# Changing a nanobody's interface with a cupin protein

The target is a cupin domain-containing protein from Ruegeria haliotis, possibly a single domain of it: MKQPQKLNPNGPAGALESITVVDPATVTDGKAVETGASYMGDDGDSLLVGIWDCTPYAEVFMAEAEGYPADEFCQVLQGSVTLTAADGTAQTFSAGDSYVLNKGWCGEFRVNEPFRKYYVMAA

The starting binder is a 123-residue nanobody: QVQLVESGGGLVQAGGSLRLSCAASGRTYYILITGWFRQAPGKERESVAAIGRRGSTTHYADSVKGRFTISRDNSKNTVYLQMNSLKPEDTAVYYCAAAFFFGSLSESNYDYWGQGTQVTVSS

Predicted structure:
Amino acid sequence: MKQPQKLNPNGPAGALESITVVDPATVTDGKAVETGASYMGDDGDSLLVGIWDCTPYAEVFMAEAEGYPADEFCQVLQGSVTLTAADGTAQTFSAGDSYVLNKGWCGEFRVNEPFRKYYVMAA
Amino acid sequence: QVQLVESGGGLVQAGGSLRLSCAASGRTYYILITGWFRQAPGKERESVAAIGRRGSTTHYADSVKGRFTISRDNSKNTVYLQMNSLKPEDTAVYYCAAAFFFGSLSESNYDYWGQGTQVTVSS
Repeated sequence: MKQPQKLNPNGPAGALESITVVDPATVTDGKAVETGASYMGDDGDSLLVGIWDCTPYAEVFMAEAEGYPADEFCQVLQGSVTLTAADGTAQTFSAGDSYVLNKGWCGEFRVNEPFRKYYVMAA
Repeated sequence: QVQLVESGGGLVQAGGSLRLSCAASGRTYYILITGWFRQAPGKERESVAAIGRRGSTTHYADSVKGRFTISRDNSKNTVYLQMNSLKPEDTAVYYCAAAFFFGSLSESNYDYWGQGTQVTVSS
């Protein structure tokens, strides 16, 4: 049985590990250098919960690739991201903001500055 | 945004062995479960084996337990199915499938599917 885990915004023991979430084929600007930590996401877990930290870059989620892959809740810890829908409508979320992004969303995901978030992904 | 490619199928005599591979590419970090399914002619597709994201949890159909072993190599984004002591009733098209979220092991919970690889076991 898992015990309650405190989420540390700087990662377990104050450190994050190198990870690869971003598909380079979708990147349109910059280079995503990613670190993170996983708090939930093992077998039998109903959620993915963790930290994602990334350098400035942009990528596009296209309808041909079925858009964003999952429903996701995010809490921004550092920096900012701009989500620009296909119709050109843009929203920027900065440290202290929370947002949701739904499966199938199409548009640009642009990390404006060194960025960190808590995330929760569910079916 | 996730592609799965199976390999390693073929013709083998009863009692023999084959090793199937499922190579994943694209946005693979959030895949929680990868499984093998098979479909014999005129039959419904059935679950054979499944493995969790970290490789610590496995599930097998009763008909293959003790003969088949599922494993993974995360450095290659590849899941393997070692099939030993093969029987003519193991003849089928074998499919690799993956899901972002852990749910039931039924095929309706898998988001991504390979094209399949034929396994034929002759007596």

The target site includes a hydrophobic patch (V21, L48, Y119, M121), an acidic loop (G41 to G44), a region around E59, F61 and P69, and the chain's end at A123. The nanobody meets it mainly through its three binding loops, CDR1, CDR2 and CDR3. Numbering runs sequentially along each chain, without an antibody scheme.

All structures and binding effects here are computed predictions, not measurements. Each variant is compared with its parent, the best design up to that point.

## Y30F, L32R and T57H

What's the likely effect of making Y30F, L32R and T57H together? A gain in binding is predicted, and this variant becomes the parent.

In CDR1, F30 sheds tyrosine's hydroxyl but keeps its contacts across the target's hydrophobic patch. R32 rests against target L48, as leucine did, and adds a hydrogen bond to the backbone of target G41. In CDR2, H57 gives up threonine's side-chain hydrogen bond to target D43 but keeps the one from its backbone. Elsewhere, binder R27 gains a hydrogen bond to target T26. The changes arrive together, so none can take the credit alone.

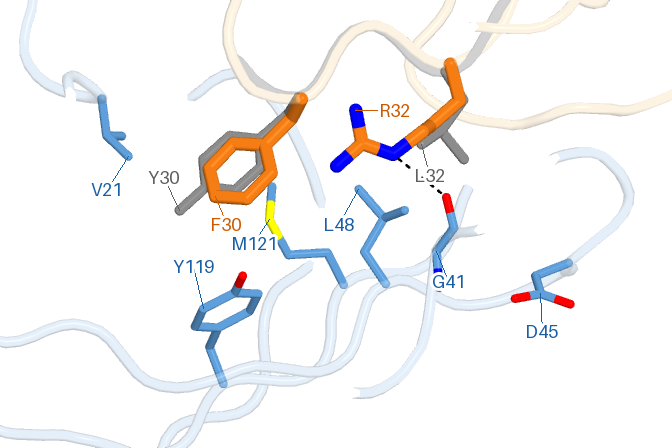
Y30F and L32R near target V21, G41, L48, Y119 and M121, with old side chains gray, new ones orange and target residues blue. The close-ups each come from a single predicted structure, whose polar contacts are dashed; a bond that most other predictions lack is treated as absent in the text.

## R27K

How does R27K change affinity for the target? It is predicted to lower it sharply, so the parent stays.

In CDR1, R27 forms a salt bridge with target E59, hydrogen-bonds to T26 and lies against D23 and F61. With lysine, the binder cannot be placed reliably. Positive charge alone seems insufficient, perhaps because lysine lacks arginine's flat guanidinium group, which can donate hydrogen bonds in several directions.

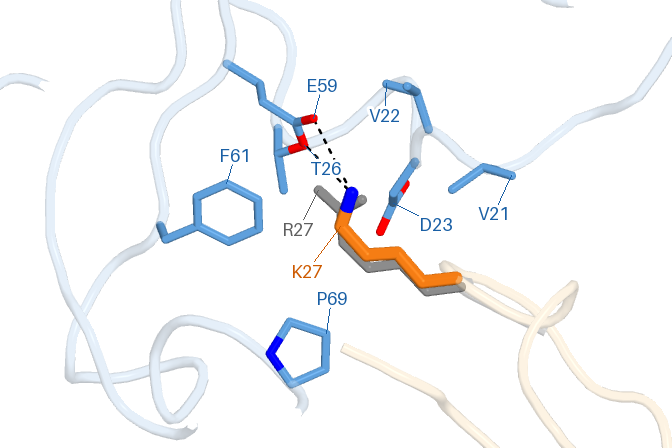
R27K beside target D23, T26, E59 and F61.

## R54E

Is R54E a gain, a loss or neutral for binding? It is modelled as roughly neutral and is not carried forward.

This CDR2 change replaces a salt bridge to target D42 with two neighboring negative charges. That sounds costly, but the binder's backbone still bonds to target D43, and glutamate also leans against that residue. The salt bridge apparently contributes little.

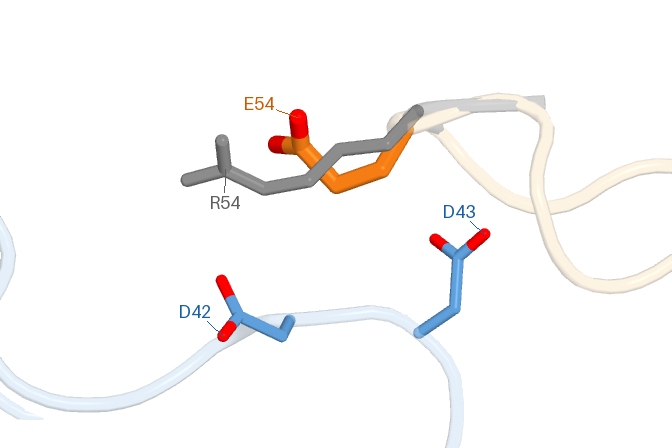
R54E beside target D42 and D43.

## Y29F

What is Y29F likely to do? The prediction is a loss in binding, so tyrosine stays.

Binder Y29 lies against target I19 and V21. Phenylalanine keeps V21 and gains a backbone-to-backbone hydrogen bond with target T20, but leaves I19. Farther off, binder F100 parts from target M121, and binder D111 loses its salt bridge to target K103. Removing the hydroxyl may shift how the whole nanobody sits.

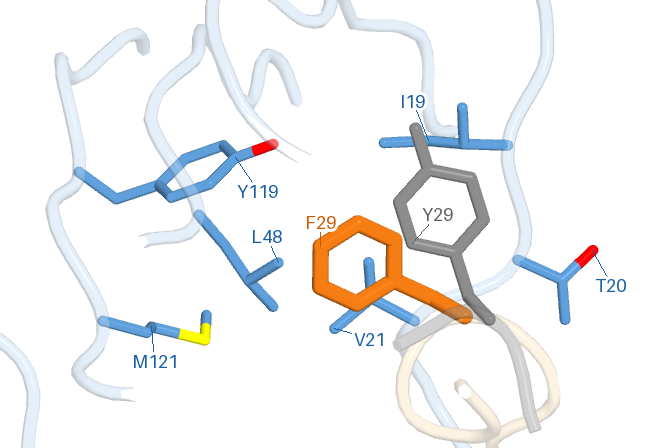
Y29F near target I19, T20 and V21.

## F101W

How does F101W affect affinity? It is expected to lower it, and the parent is retained.

In CDR3, F101 touches target L47, L48, M121, A122 and A123. Tryptophan reaches only A122 and A123, and neighboring binder F100 loses target M121. Binder R32 gains a hydrogen bond to the backbone of target D42, but the larger ring seems to fit poorly here.

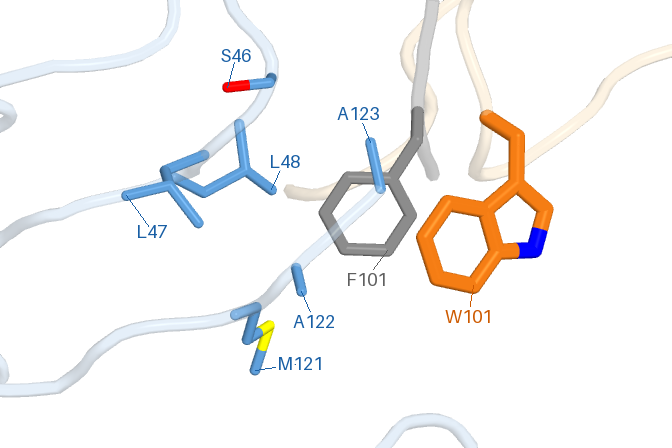
F101W among target L47, L48, M121, A122 and A123.

## R54K

Would you call R54K a gain, a loss or neutral? It is a predicted gain in binding, and K54 joins the parent.

Lysine gives up arginine's salt bridge while still touching target D42. It keeps the backbone hydrogen bond to target D43 and now rests against that residue too, while binder F101 picks up target A70. As with glutamate, the salt bridge looks dispensable. Lysine may simply fit the acidic loop better, though the contacts do not settle why.

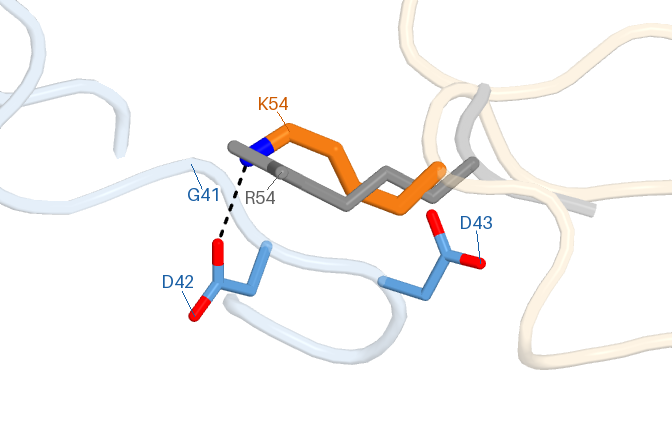
R54K beside target G41, D42 and D43.

## R27P, R53I and G55Y

What's the likely effect of combining R27P, R53I and G55Y? A large loss in binding is predicted, and none is kept.

In the parent, R27 engages target T26, E59 and F61, while the backbones of binder R53 and G55 bond to target D43. The variant has no dependable modelled arrangement. Proline removes arginine's polar group, and isoleucine or tyrosine could distort CDR2, but their effects cannot be separated.

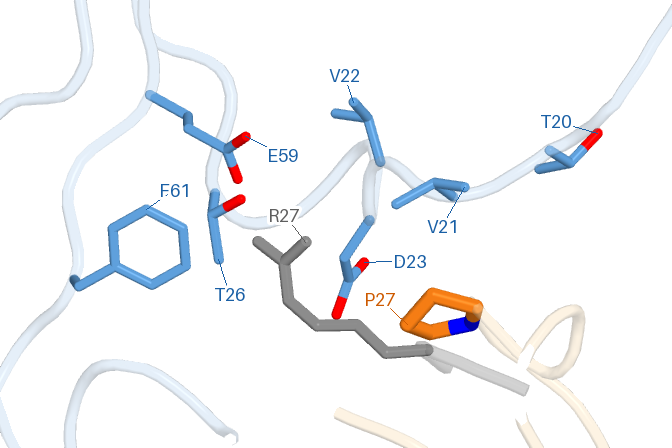
R27P near target D23, T26, E59 and F61.

## R27E

How does R27E change affinity? Computed affinity falls steeply, so arginine remains.

Glutamate touches target D23 but loses arginine's links to T26 and F61. It also puts a negative charge beside target E59, where the salt bridge was. Repulsion plausibly adds to the cost of the missing contacts.

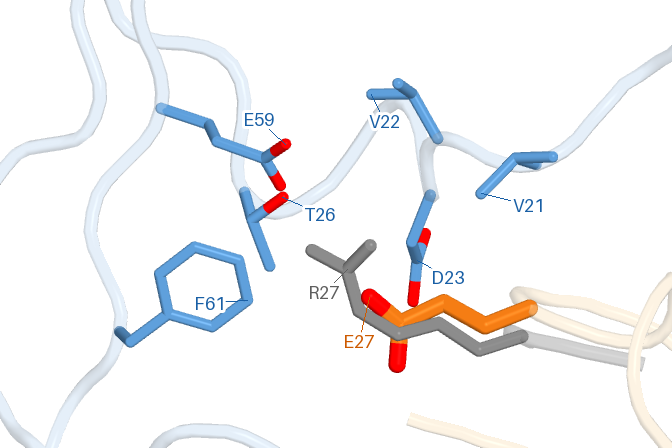
R27E beside target D23, T26, E59 and F61.

## R27S

Is R27S a gain, a loss or neutral for binding? It is a predicted loss, and the parent stands.

Serine gives up arginine's contacts with target T26, E59 and F61, and instead hydrogen-bonds to the target backbone at V21 and D23. This partial compensation may explain why it fares less badly than lysine or glutamate.

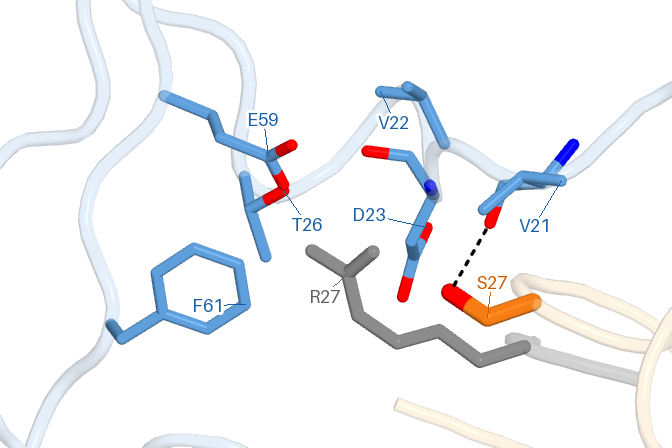
R27S near target V21, D23, T26 and E59.

## F30Y, K54S and S56K

What should we expect from F30Y, K54S and S56K together? Modelled binding weakens, and all three are dropped.

Binder Y30 stays on the hydrophobic patch but loses target Y119. S54 trades lysine's packing against target D42 and D43 for a side-chain hydrogen bond to D43. K56 only grazes D43, which serine held through both backbone and side chain, and binder G55 loses its bond there too. A loosened CDR2 is a plausible cause, though no single change is isolated.

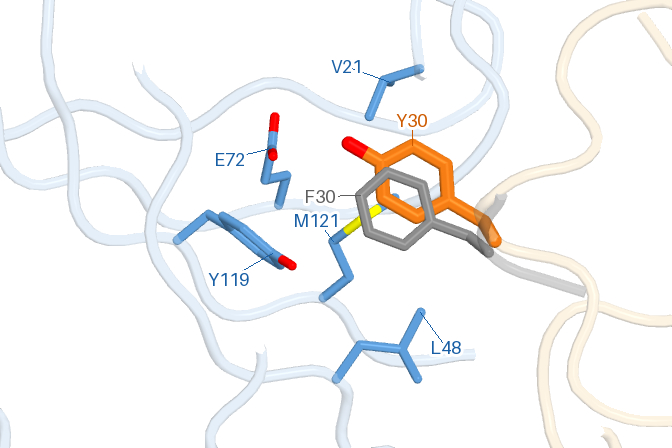
F30Y among target V21, L48, Y119 and M121.

## G26Y

What does G26Y do to affinity? It is predicted to reduce it greatly, so glycine stays.

Binder G26 makes only glancing contact with target D23, yet tyrosine leaves the binder's placement uncertain. Glycine may provide room or a backbone shape that neighboring R27 needs, something its own contacts cannot show.

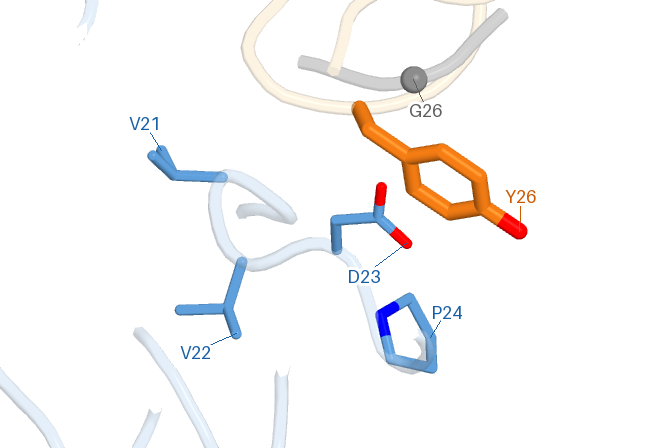
G26Y near target V21, V22, D23 and P24.

## F102V

Does F102V count as a gain, a loss or neutral? It is a computed loss in binding and is not kept.

In CDR3, the F102 ring lies against target D43 and G44. Valine makes no lasting target contact, and binder F101 loses target A70. The shorter side chain probably cannot reach the acidic loop.

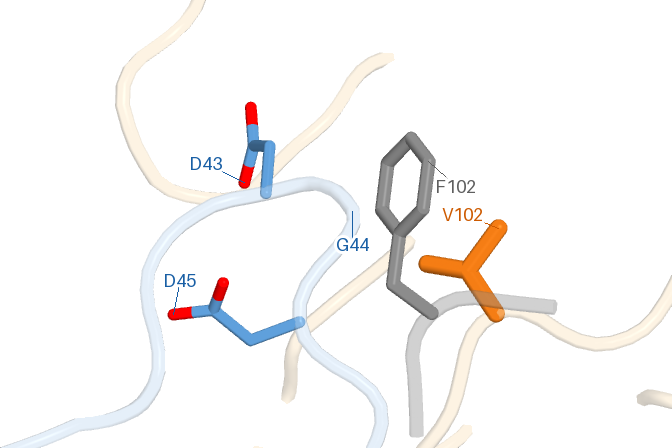
F102V near target D43, G44 and D45.

## S56F

What's the likely effect of S56F? Weaker binding is predicted, so serine remains.

Binder S56 hydrogen-bonds to target D43 through its backbone and hydroxyl, whereas phenylalanine finds no stable partner. Binder K54 and G55 also lose their backbone bonds to D43, although H57 gains a side-chain bond. A small polar residue seems to help CDR2 wrap around this aspartate.

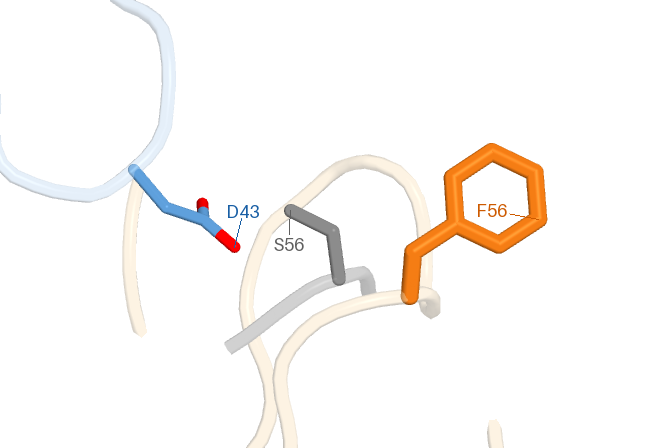
S56F beside target D43.

## G52T

How does G52T alter affinity? It is expected to lower it, and the parent is unchanged.

Binder G52 only brushes target D43, and threonine has no persistent contact. The differences appear nearby: binder R53 and K54 lose their backbone bonds to D43. A new salt bridge from binder R32 to target D42 does not make up the loss. The branched side chain may disturb the CDR2 turn.

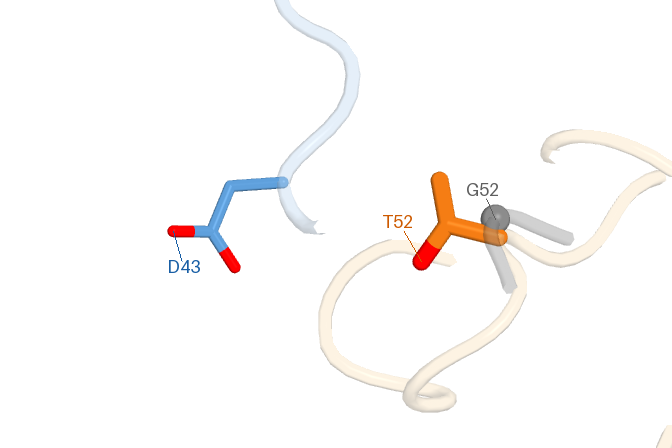
G52T near target D43.

## F30N

Is F30N a gain, a loss or neutral for binding? It is a large predicted loss, so phenylalanine stays.

Binder F30 nestles among target V21, L48, Y119 and M121. With asparagine, no trustworthy bound structure emerges. Both phenylalanine and tyrosine can occupy this patch, which suggests that it needs a broad hydrophobic ring that a small amide cannot replace.

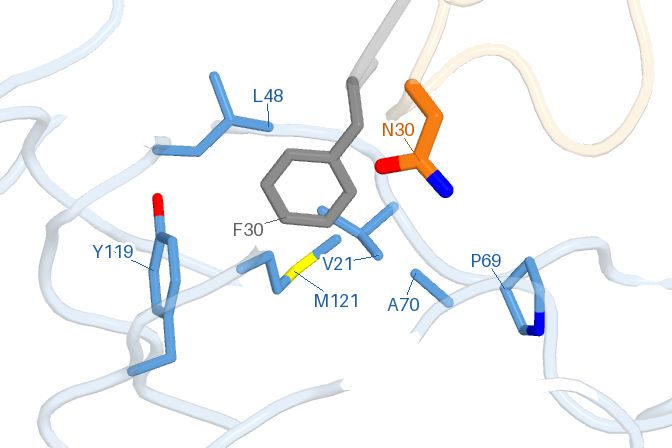
F30N among target V21, L48, Y119 and M121.

## F101V

What is F101V likely to do? A gain in binding is predicted, and this variant becomes the parent.

Binder F101 touches target L48, A70, M121, A122 and A123, while valine keeps only A123. New contacts appear elsewhere, however: binder R27 with target P69, binder Y29 with target T20, and binder R32 with target A123. Taken with the tryptophan result, this suggests that less bulk here lets CDR1 settle more closely.

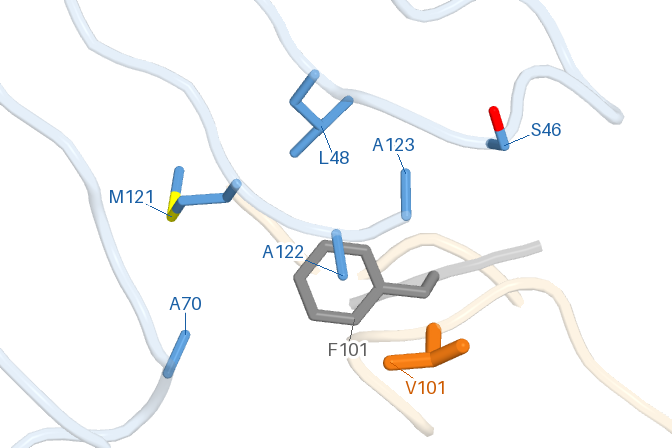
F101V near target L48, A70, M121, A122 and A123.

## G52N, S56H and F100P

How do G52N, S56H and F100P together change affinity? Predicted affinity drops sharply, and none is carried forward.

In the parent, G52 sits at the edge of target D43, S56 hydrogen-bonds to it, and F100 rests on target P69. The variant cannot be positioned with confidence. Larger residues could crowd CDR2 and proline could reshape CDR3, but the share of each is unknown.

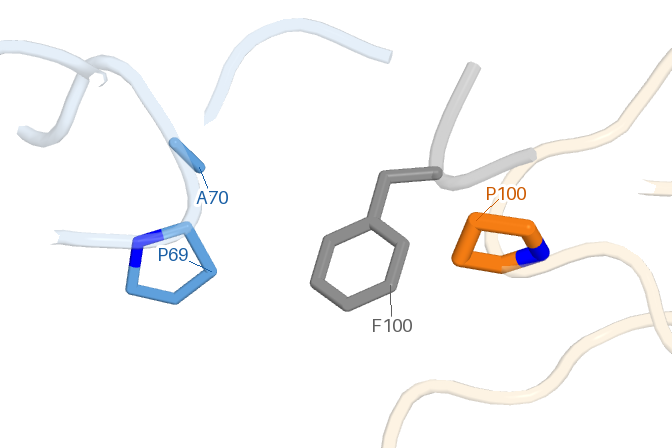
F100P near target P69 and A70.

## The resulting design and what the target favors

The best design carries Y30F, L32R, R54K, T57H and F101V. It is predicted to bind far better than the start, with moderate confidence in the modelled interface.

Its sequence is: QVQLVESGGGLVQAGGSLRLSCAASGRTYFIRITGWFRQAPGKERESVAAIGRKGSHTHYADSVKGRFTISRDNSKNTVYLQMNSLKPEDTAVYYCAAAFVFGSLSESNYDYWGQGTQVTVSS

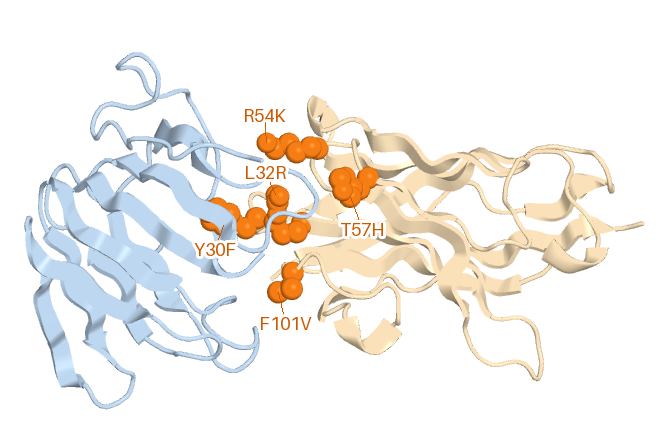
The final complex, with the target pale blue, the binder pale orange and side chains that differ from the start as orange spheres.

In CDR1, the predictions favor arginine at 27 to engage target T26, E59 and F61, tyrosine at 29 along target I19 to V21, and an aromatic ring at 30 on the hydrophobic patch. Binder F30, R32 and H57 are supported as a group.

In CDR2, they favor a turn whose backbone, from 53 to 57, bonds to target D43, with glycine at 52 and serine at 56. Lysine does best among the residues tried at 54, where a salt bridge to target D42 appears unnecessary. In CDR3, they favor compact valine at 101 and the reach of phenylalanine at 102. Binder Q1 and F100 also touch target P69, and binder D111 pairs with target K103, though none of these is tested alone.

The predictions argue against replacing binder R27, putting a small polar residue at 30, shortening 102, or adding bulk at 26, 52, 56 or 101.